# Fitting a nanobody to the surface of CutA

On the archaeal divalent-cation tolerance protein CutA lies a patch where helices, strands and loops bring aromatic rings, prolines and acidic side chains together. A 120-residue nanobody is modelled over this surface. The structures and binding effects here are all predictions, not experimental results.

The target: MYNIAVVTTTLPGNLSDNDVMKFRSSPIEQGLCACSQSQRIDSSYMWKGELQHDAEWSITLKTTLSKLEHLITYLDEAHPYDVPQIVYNKETTTQAYYSWMLETLVD

The starting nanobody: EVQLVESGGGVVQPGGSLRLSCAASGFTKRPLILYWYRQAAGIERELIASISFFGTKNYVDSVKGRFTISRDNSENTMYLQMNSLRAEDTGLYYCAALSTRLGGQEYTYWGQGTLVTVSS

Computed backbone of the complex, before any changes:
């Protein structure tokens, strides 16, 4: 089984493309994840008893299971939200992608 | 509680320089965007510069090349370096902060302003 960690977080929608690029690039530069992607989304959520609707960015980051806890810690510290969404799970991938990821994330 | 306190305003001759400071306190995390606005007598408040949480800077055309916004993360202070000042730069300068929470709920906080007078 070729298992990796996939982490999803969000960013405020009024951040520029450059801001989001800096956020998604930094954990790669630090060797905490191999790949990250961003896309604009619309979000709905409850806040203080009222339904809210906002534009946001969704950020997906892929890393090894061994790096997962360090990545989560980094994201929590670097995040502009007080209580950021940080959701993660284990995913199965192909041998080629898994091998590339291991080579990319050499300790 | 959130507070923004401006300082560094004063009287300066045309062509001179001033550096404004905005000290921010009471935020749990750094504001998402920090702004400088200015207000001349009888005119609506004008956004002149901003700096994002990640360091992206923006300026209105009238100040580009003359003003530089920056922030000191260790002191939680924003600065506006104003060079080559002109009479048209006279006004009350405000800092403002956009704070956000999970899901993008936004609050804007304002300082009291600091006066800049450019006179010959």
């Amino acid at each position: 089984m070729y298992n990796i960690a996939v982490v999803t977080t969000t960013l405020p929608g009024n951040l520029s493309d450059n801001d989001v690029m800096k956020f998604r690039s930094s954990p790669i530069e630090q060797g905490l994840c191999a790949c990250s992607q961003s896309q604009r989304i619309d979000s709905s959520y409850m806040w203080k008893g009222e339904l809210q609707h906002d534009a946001e960015w969704s950020i997906t980051l892929k890393t090894t299971l061994s790096k997962l806890e360090h990545l989560i810690t980094y994201l929590d510290e670097a995040h502009p939200y007080d209580v950021p969404q940080i959701v993660y799970n284990k995913e199965t991938t192909t041998q080629a992608y898994y091998s590339w990821m291991l080579e990319t994330l050499v300790d | 509680e959130v507070q923004l306190v401006e300082s560094g305003g004063g009287v300066v001759q045309p062509g001179g320089s001033l550096r404004l400071s905005c000290a921010a306190s009471g935020f749990t995390k750094r504001p998402l965007i920090l702004y400088w606005y200015r207000q001349a007598a009888g005119i609506e408040r004008e956004l002149i510069a901003s700096i994002s949480f990640f360091g992206t800077k923006n300026y209105v055309d009238s100040v580009k090349g003359r003003f530089t916004i920056s922030r000191d993360n260790s002191e939680n202070t924003m600065y506006l370096q104003m060079n080559s000042l002109r009479a048209e730069d006279t006004g009350l300068y405000y800092c403002a902060a956009l704070s956000t929470r999970l899901g993008g709920q936004e609050y804007t906080y304002w300082g009291q302003g600091t006066l800049v007078t450019v006179s010959s």

Each variant makes several replacements in the template, the best design so far. Replaced residues always belong to the nanobody's binding loops, CDR1 to CDR3. Numbering is sequential along each chain and follows no antibody scheme.

## 1. Ser52 to Thr, Thr100 to Val

Ser52 in CDR2 hydrogen-bonds to the target's Asp19, and Thr100 in CDR3 rests against its Tyr81. Do these replacements improve predicted binding?

No, they make it worse. The model finds no reliable placement for the nanobody, so contacts cannot explain why such modest changes hurt.

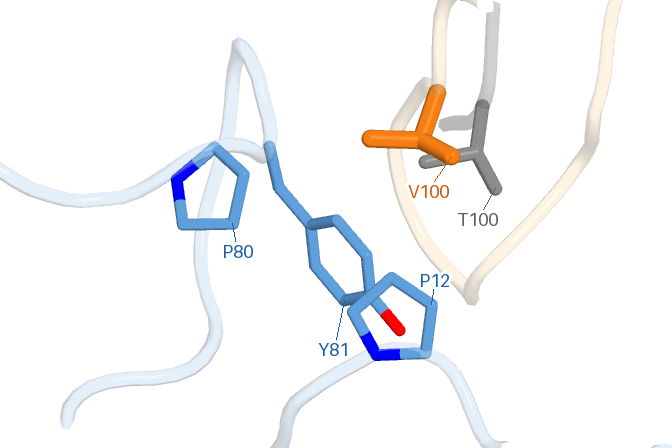
Thr100 to Val, with the old side chain in gray, the new in orange, and target Pro12, Pro80 and Tyr81 in blue. These views use one predicted model apiece and draw its polar contacts as dashes; the text goes by what most predictions agree on, which may be fewer bonds.

## 2. Lys29 to Ser, Ser99 to Arg, Leu102 to Ile

Lys29 in CDR1 hydrogen-bonds to the target backbone at Asp76, His79 and Tyr81. Leu102 touches that tyrosine, while Ser99 has no steady partner. Is modelled binding tighter or looser?

Looser, and the binding position is uncertain. Serine is probably too short to reach the backbone as lysine does.

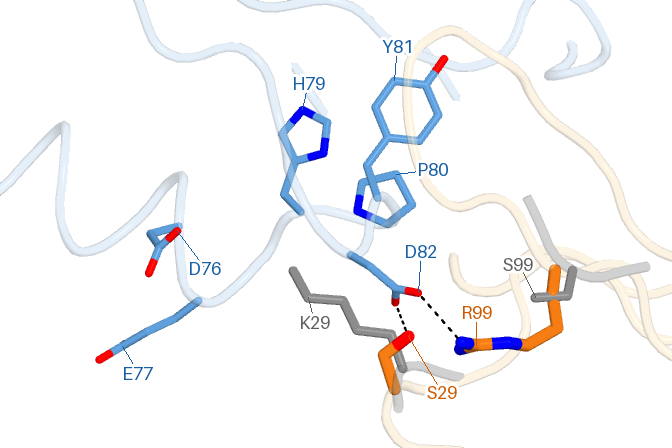
Lys29 to Ser and Ser99 to Arg, near target Asp76, His79, Tyr81 and Asp82.

## 3. Leu32 to Gln, Thr56 to Asp, Leu102 to Gly

Leu32 lies against target Pro12 and Leu15, Thr56 hydrogen-bonds to target Asn18 and Asp19, and Leu102 meets target Tyr81. Does this set help, hurt or do neither?

It hurts predicted binding, and no dependable complex emerges. Losing nonpolar surface and putting an acid beside target Asp19 are both plausible costs.

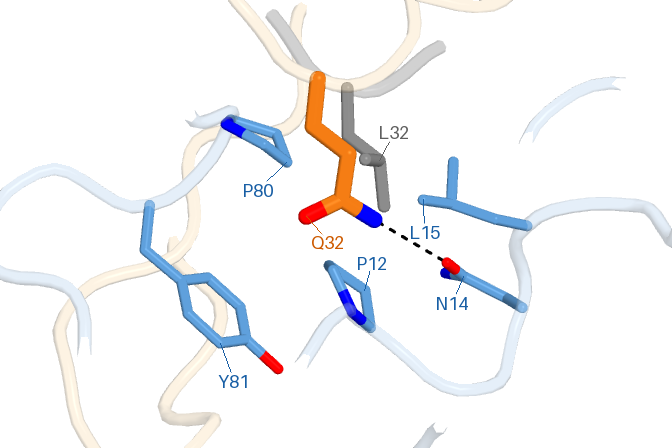
Leu32 to Gln, beside target Pro12, Leu15 and Pro80.

## 4. Leu32 to Gln, Gly104 to Glu

Leu32 covers target Pro12 and Leu15, while Gly104 makes no lasting contact. Is this variant predicted to be at least as good as the template?

No, it falls short, with no settled placement. Glutamine may suit that nonpolar spot poorly, though it has not been tried alone.

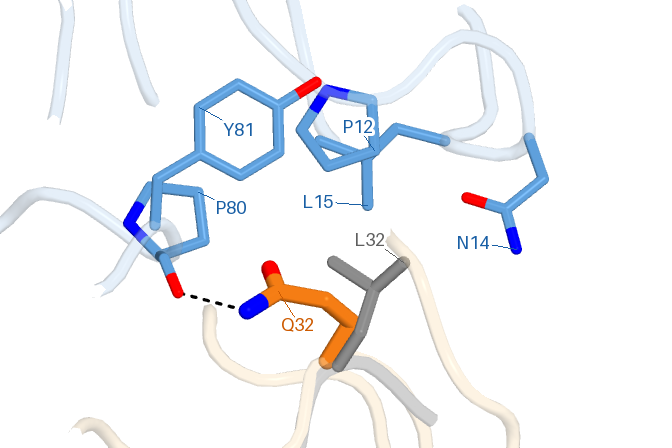
Leu32 to Gln, with target Pro12, Asn14 and Leu15.

## 5. Phe53 to Leu, Phe54 to Gln, Tyr107 to Ser

In CDR2, Phe53 touches target His79 and Pro80, and Phe54 spans target Leu15, Asp19, Phe23 and Pro80. Tyr107 has no regular partner. Does removing these rings favour binding or disfavour it?

The prediction disfavours it and leaves the arrangement unresolved. Reduced hydrophobic burial is a possible cause.

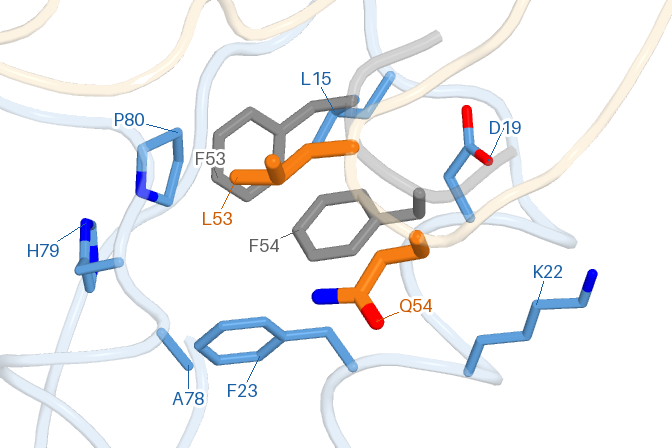
Phe53 to Leu and Phe54 to Gln, near target Leu15, Phe23 and Pro80.

## 6. Phe54 to Val, Thr100 to Val, Gly104 to Ser

Phe54 sits among target Leu15, Asp19, Phe23 and Pro80, Thr100 leans on target Tyr81, and Gly104 is unengaged. Do these replacements improve predicted binding?

Yes, greatly, and this becomes the template. Val54 contacts target Asp19, Lys22 and Phe23, Val100 adds target Pro12, and Ser104 hydrogen-bonds to target Asp54 through both backbone and side chain. The nanobody's Phe53 trades target His79 for Leu15 and Phe23, perhaps using room freed by the smaller valine, and its Lys29 gains a salt bridge to target Asp76. No single replacement can claim the gain.

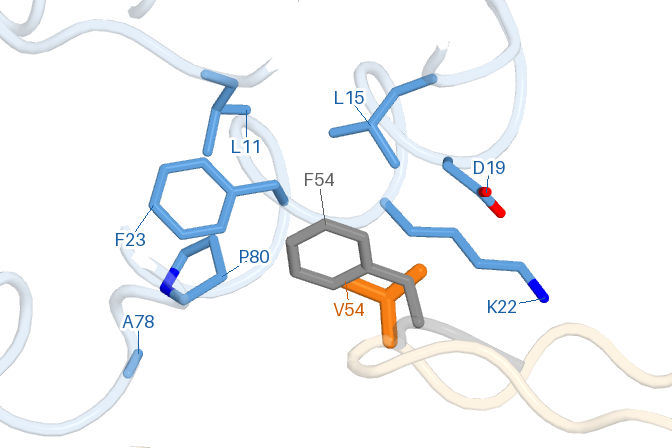
Phe54 to Val, among target Leu15, Asp19, Lys22 and Phe23.

## 7. Leu32 to Thr, Gly55 to Phe, Arg101 to Gly

Leu32 contacts target Pro12, Leu15 and Pro80, and Gly55 grazes target Lys22. Arg101 lies on target Trp47 and holds target Asp82 by a salt bridge and a backbone hydrogen bond. Should we expect tighter or looser binding?

Looser, by the model. Thr32 keeps only target Pro80, Phe55 adds little, and Gly101 hardly reaches target Asp82. The lost packing and charge pairing probably outweigh a new backbone bond from Val100 to that aspartate.

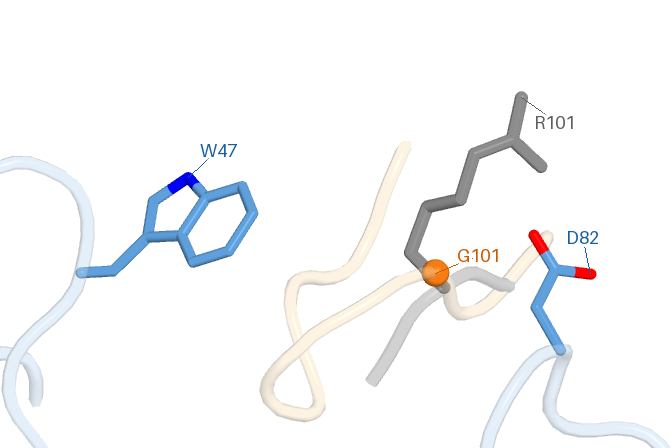
Arg101 to Gly, beside target Trp47 and Asp82.

## 8. Val100 to Trp, Gln105 to Thr, Tyr107 to Ser

Val100 touches target Pro12 and Tyr81. Gln105 rests on target Tyr45 and Trp47 and hydrogen-bonds to target Tyr45 and Gln52, while Tyr107 brushes target Lys48. Helpful, harmful or neutral?

Very harmful to predicted binding. Trp100 finds no new partners, and Thr105 loses steady contact, probably because it lacks glutamine's reach. The nanobody's Lys29 also loses its salt bridge.

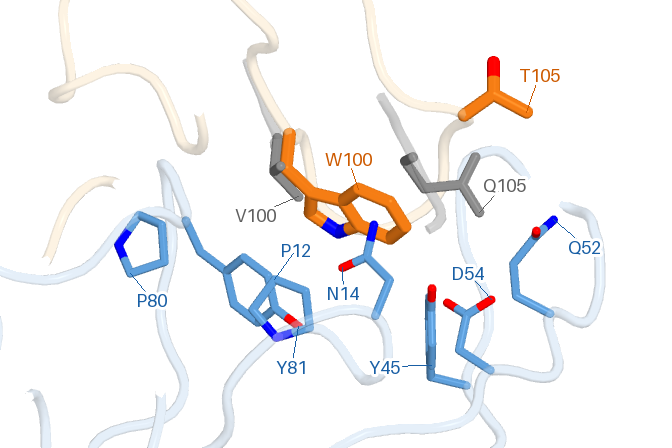
Val100 to Trp and Gln105 to Thr, with target Pro12, Tyr45, Gln52 and Tyr81.

## 9. Thr28 to Lys, Phe53 to Leu

Thr28 hydrogen-bonds to target Asp82, and Phe53 nestles among target Leu15, Phe23 and Pro80. Does this variant at least match the template?

No, predicted binding falls far short, and the model cannot place the nanobody with confidence. Leucine may underfill the ring's site, though the new lysine could also be responsible.

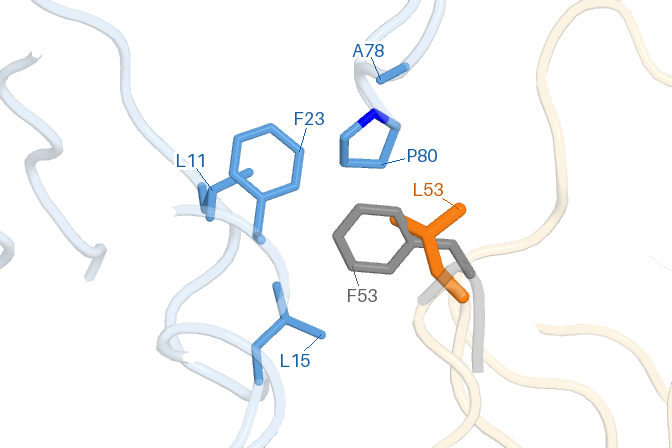
Phe53 to Leu, near target Leu15, Phe23 and Pro80.

## 10. Arg30 to Pro, Ser52 to Thr, Ser99 to Arg

Arg30 only skims target Pro80, Ser52 now just grazes target Asp19, and Ser99 has no stable contact. Is binding favoured or disfavoured?

Favoured, the model predicts, and all three replacements enter the template. Pro30 settles against target Ala78 and His79, and Arg99 forms a salt bridge with target Asp82, which lets go of the nanobody's Thr28. Val100 and Arg101 gain backbone bonds to target Asp82 and Val83, suggesting a better anchored CDR3. Thr52 and Arg99 both appeared in earlier losing variants, so a poor combination need not condemn its parts.

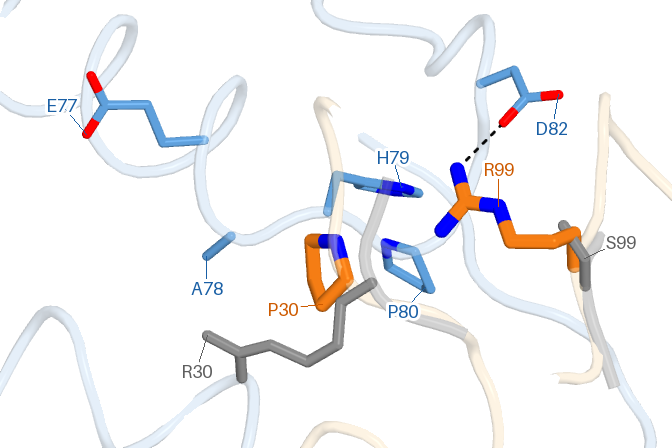
Arg30 to Pro and Ser99 to Arg, with target Ala78, His79 and Asp82.

## 11. Thr52 to Lys, Val100 to Phe, Gln105 to Trp

Thr52 lightly touches target Asp19, Val100 engages target Tyr81 and Asp82, and Gln105 hydrogen-bonds to target Tyr45, Trp47 and Gln52. Do larger side chains improve predicted binding?

No, they make it much worse. Crowding is possible, but there is no trustworthy geometry to check.

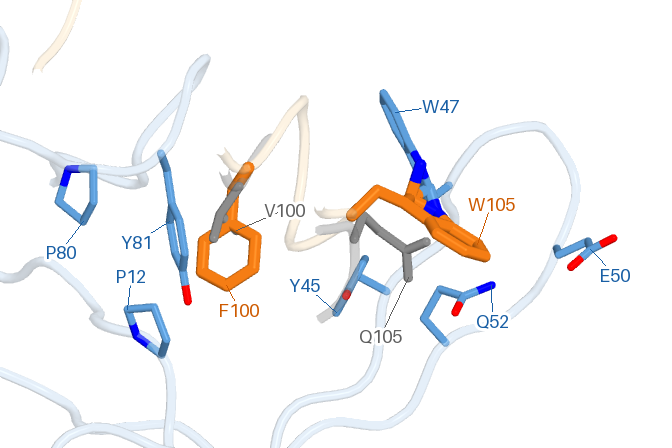
Val100 to Phe and Gln105 to Trp, near target Tyr45, Trp47 and Tyr81.

## 12. Phe53 to Trp, Gly55 to Leu

Phe53 occupies a site formed by target Leu11, Leu15, Phe23 and Pro80, while Gly55 scarcely meets target Lys22. Tighter or looser?

Tighter in the prediction, making this the new template. Trp53 keeps those partners and adds a hydrogen bond to the backbone of target Ala78, something its ring NH allows and phenylalanine cannot offer. Leu55 remains peripheral, so tryptophan seems the likelier contributor, although its effect is not isolated.

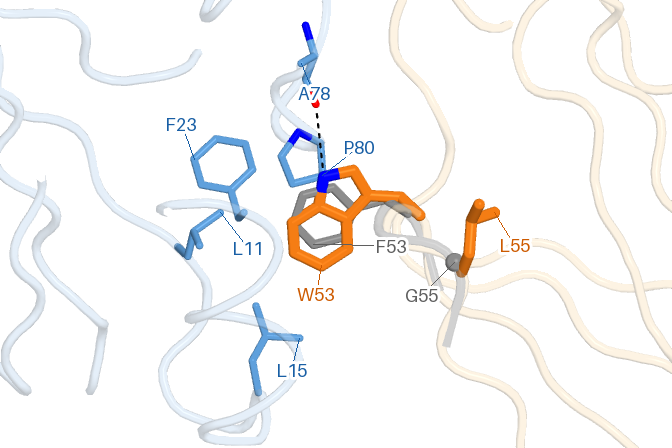
Phe53 to Trp and Gly55 to Leu, with target Leu11, Phe23, Ala78 and Pro80.

## 13. Lys29 to His, Thr56 to His, Arg99 to Thr

Lys29 and Arg99 form salt bridges with target Asp76 and Asp82 respectively, and Thr56 hydrogen-bonds to target Asp19 and Lys22. Do the replacements help, hurt or change nothing?

They hurt modelled binding badly. His29 preserves the backbone hydrogen bonds, but both salt bridges disappear and His56 loses target Lys22. These target acids appear to reward positive partners.

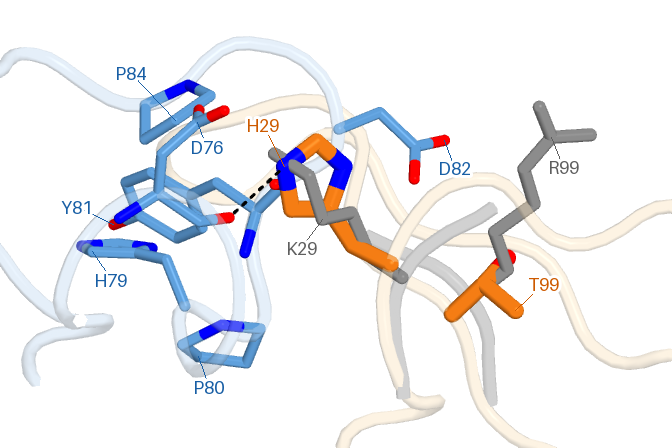
Lys29 to His and Arg99 to Thr, near target Asp76, Tyr81 and Asp82.

## 14. Pro30 to Glu, Arg99 to Gln, Gly103 to Asp

Pro30 rests on target His79, Arg99 pairs with target Asp82, and the backbone of Gly103 bonds to target Tyr81. Does this variant clear the bar set by the template?

No, its predicted binding is far weaker. Glu30 makes only glancing contact, and Gln99 loses the salt bridge. Asp103 keeps its backbone bond and touches target Tyr45, but sits near target Glu56, where repulsion is likely.

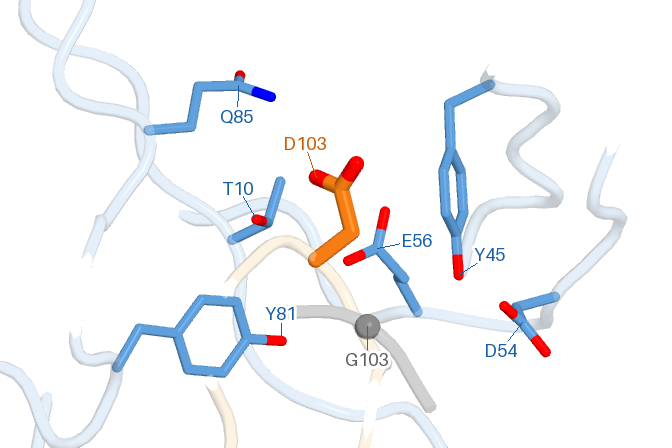
Gly103 to Asp, among target Tyr45, Asp54, Glu56 and Tyr81.

## 15. Thr52 to Gln, Leu55 to Val, Gln105 to Met

Thr52 presses on target Asp19, Leu55 brushes target Lys22, and Gln105 bonds to target Tyr45, Trp47 and Gln52. Does this combination favour binding or disfavour it?

It strongly disfavours it in the model, which yields no convincing complex. Methionine has glutamine's length without its amide, so lost hydrogen bonds are one possible reason.

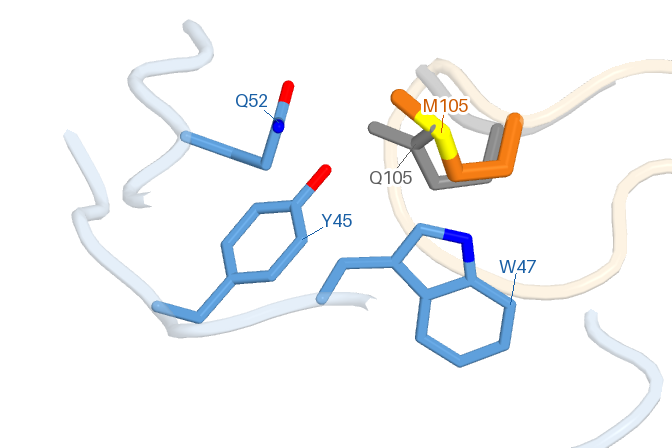
Gln105 to Met, beside target Tyr45, Trp47 and Gln52.

## 16. Leu55 to Val, Arg101 to Asn, Gln105 to Arg

Leu55 sits at the fringe by target Lys22, Arg101 forms a salt bridge with target Asp82, and Gln105 bonds to target Tyr45, Trp47 and Gln52. Does predicted binding improve?

No, it gets much worse. Asn101 retains the backbone bonds but loses the salt bridge. Arg105 still touches the aromatic rings yet hydrogen-bonds only to target Gln52, and the neighbouring Ser104 releases target Asp54. A positive charge apparently needs the appropriate position to be useful.

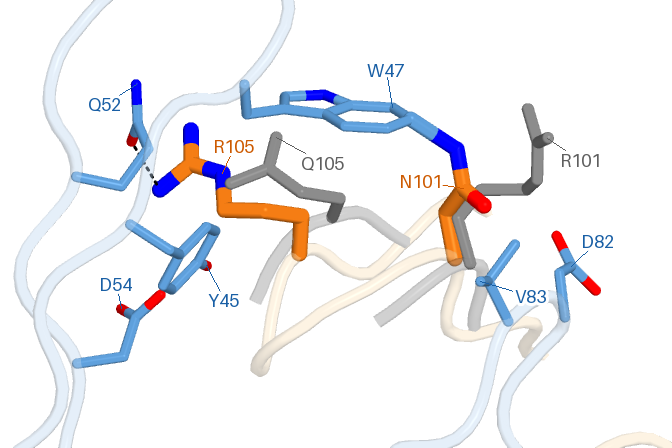
Arg101 to Asn and Gln105 to Arg, with target Tyr45, Trp47, Gln52 and Asp82.

## What CutA wants from a binder

The best design is variant 12, which carries forward the replacements of variants 6 and 10 and is predicted to bind far better than the start.

Its sequence: EVQLVESGGGVVQPGGSLRLSCAASGFTKPPLILYWYRQAAGIERELIASITWVLTKNYVDSVKGRFTISRDNSENTMYLQMNSLRAEDTGLYYCAALRVRLGSQEYTYWGQGTLVTVSS

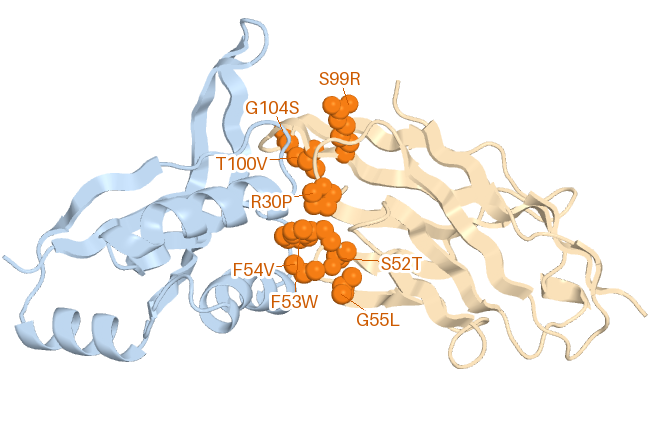
The final complex, with the target in pale blue, the nanobody in pale orange and side chains that differ from the start as orange spheres.

The predictions favour a large aromatic at nanobody position 53, with tryptophan covering the target's Leu11, Leu15, Phe23 and Pro80 while bonding to nearby backbone. They also favour moderately sized nonpolar residues on the binder: Pro30, Leu32, Val54, Val100 and Leu102.

The preferred polar contacts are specific. Binder Lys29 pairs with target Asp76, and binder Arg99 and Arg101 with target Asp82. Neutral hydrogen-bonding side chains complete the interface: Thr56 for target Asp19 and Lys22, Ser104 for target Asp54, and Gln105 for target Tyr45, Trp47 and Gln52.

The predictions argue against removing those positive charges, shrinking binder position 53, making 32 polar, enlarging 100, replacing Gln105 or placing an acid near target Glu56. Because every variant combines replacements, each of these preferences remains an inference.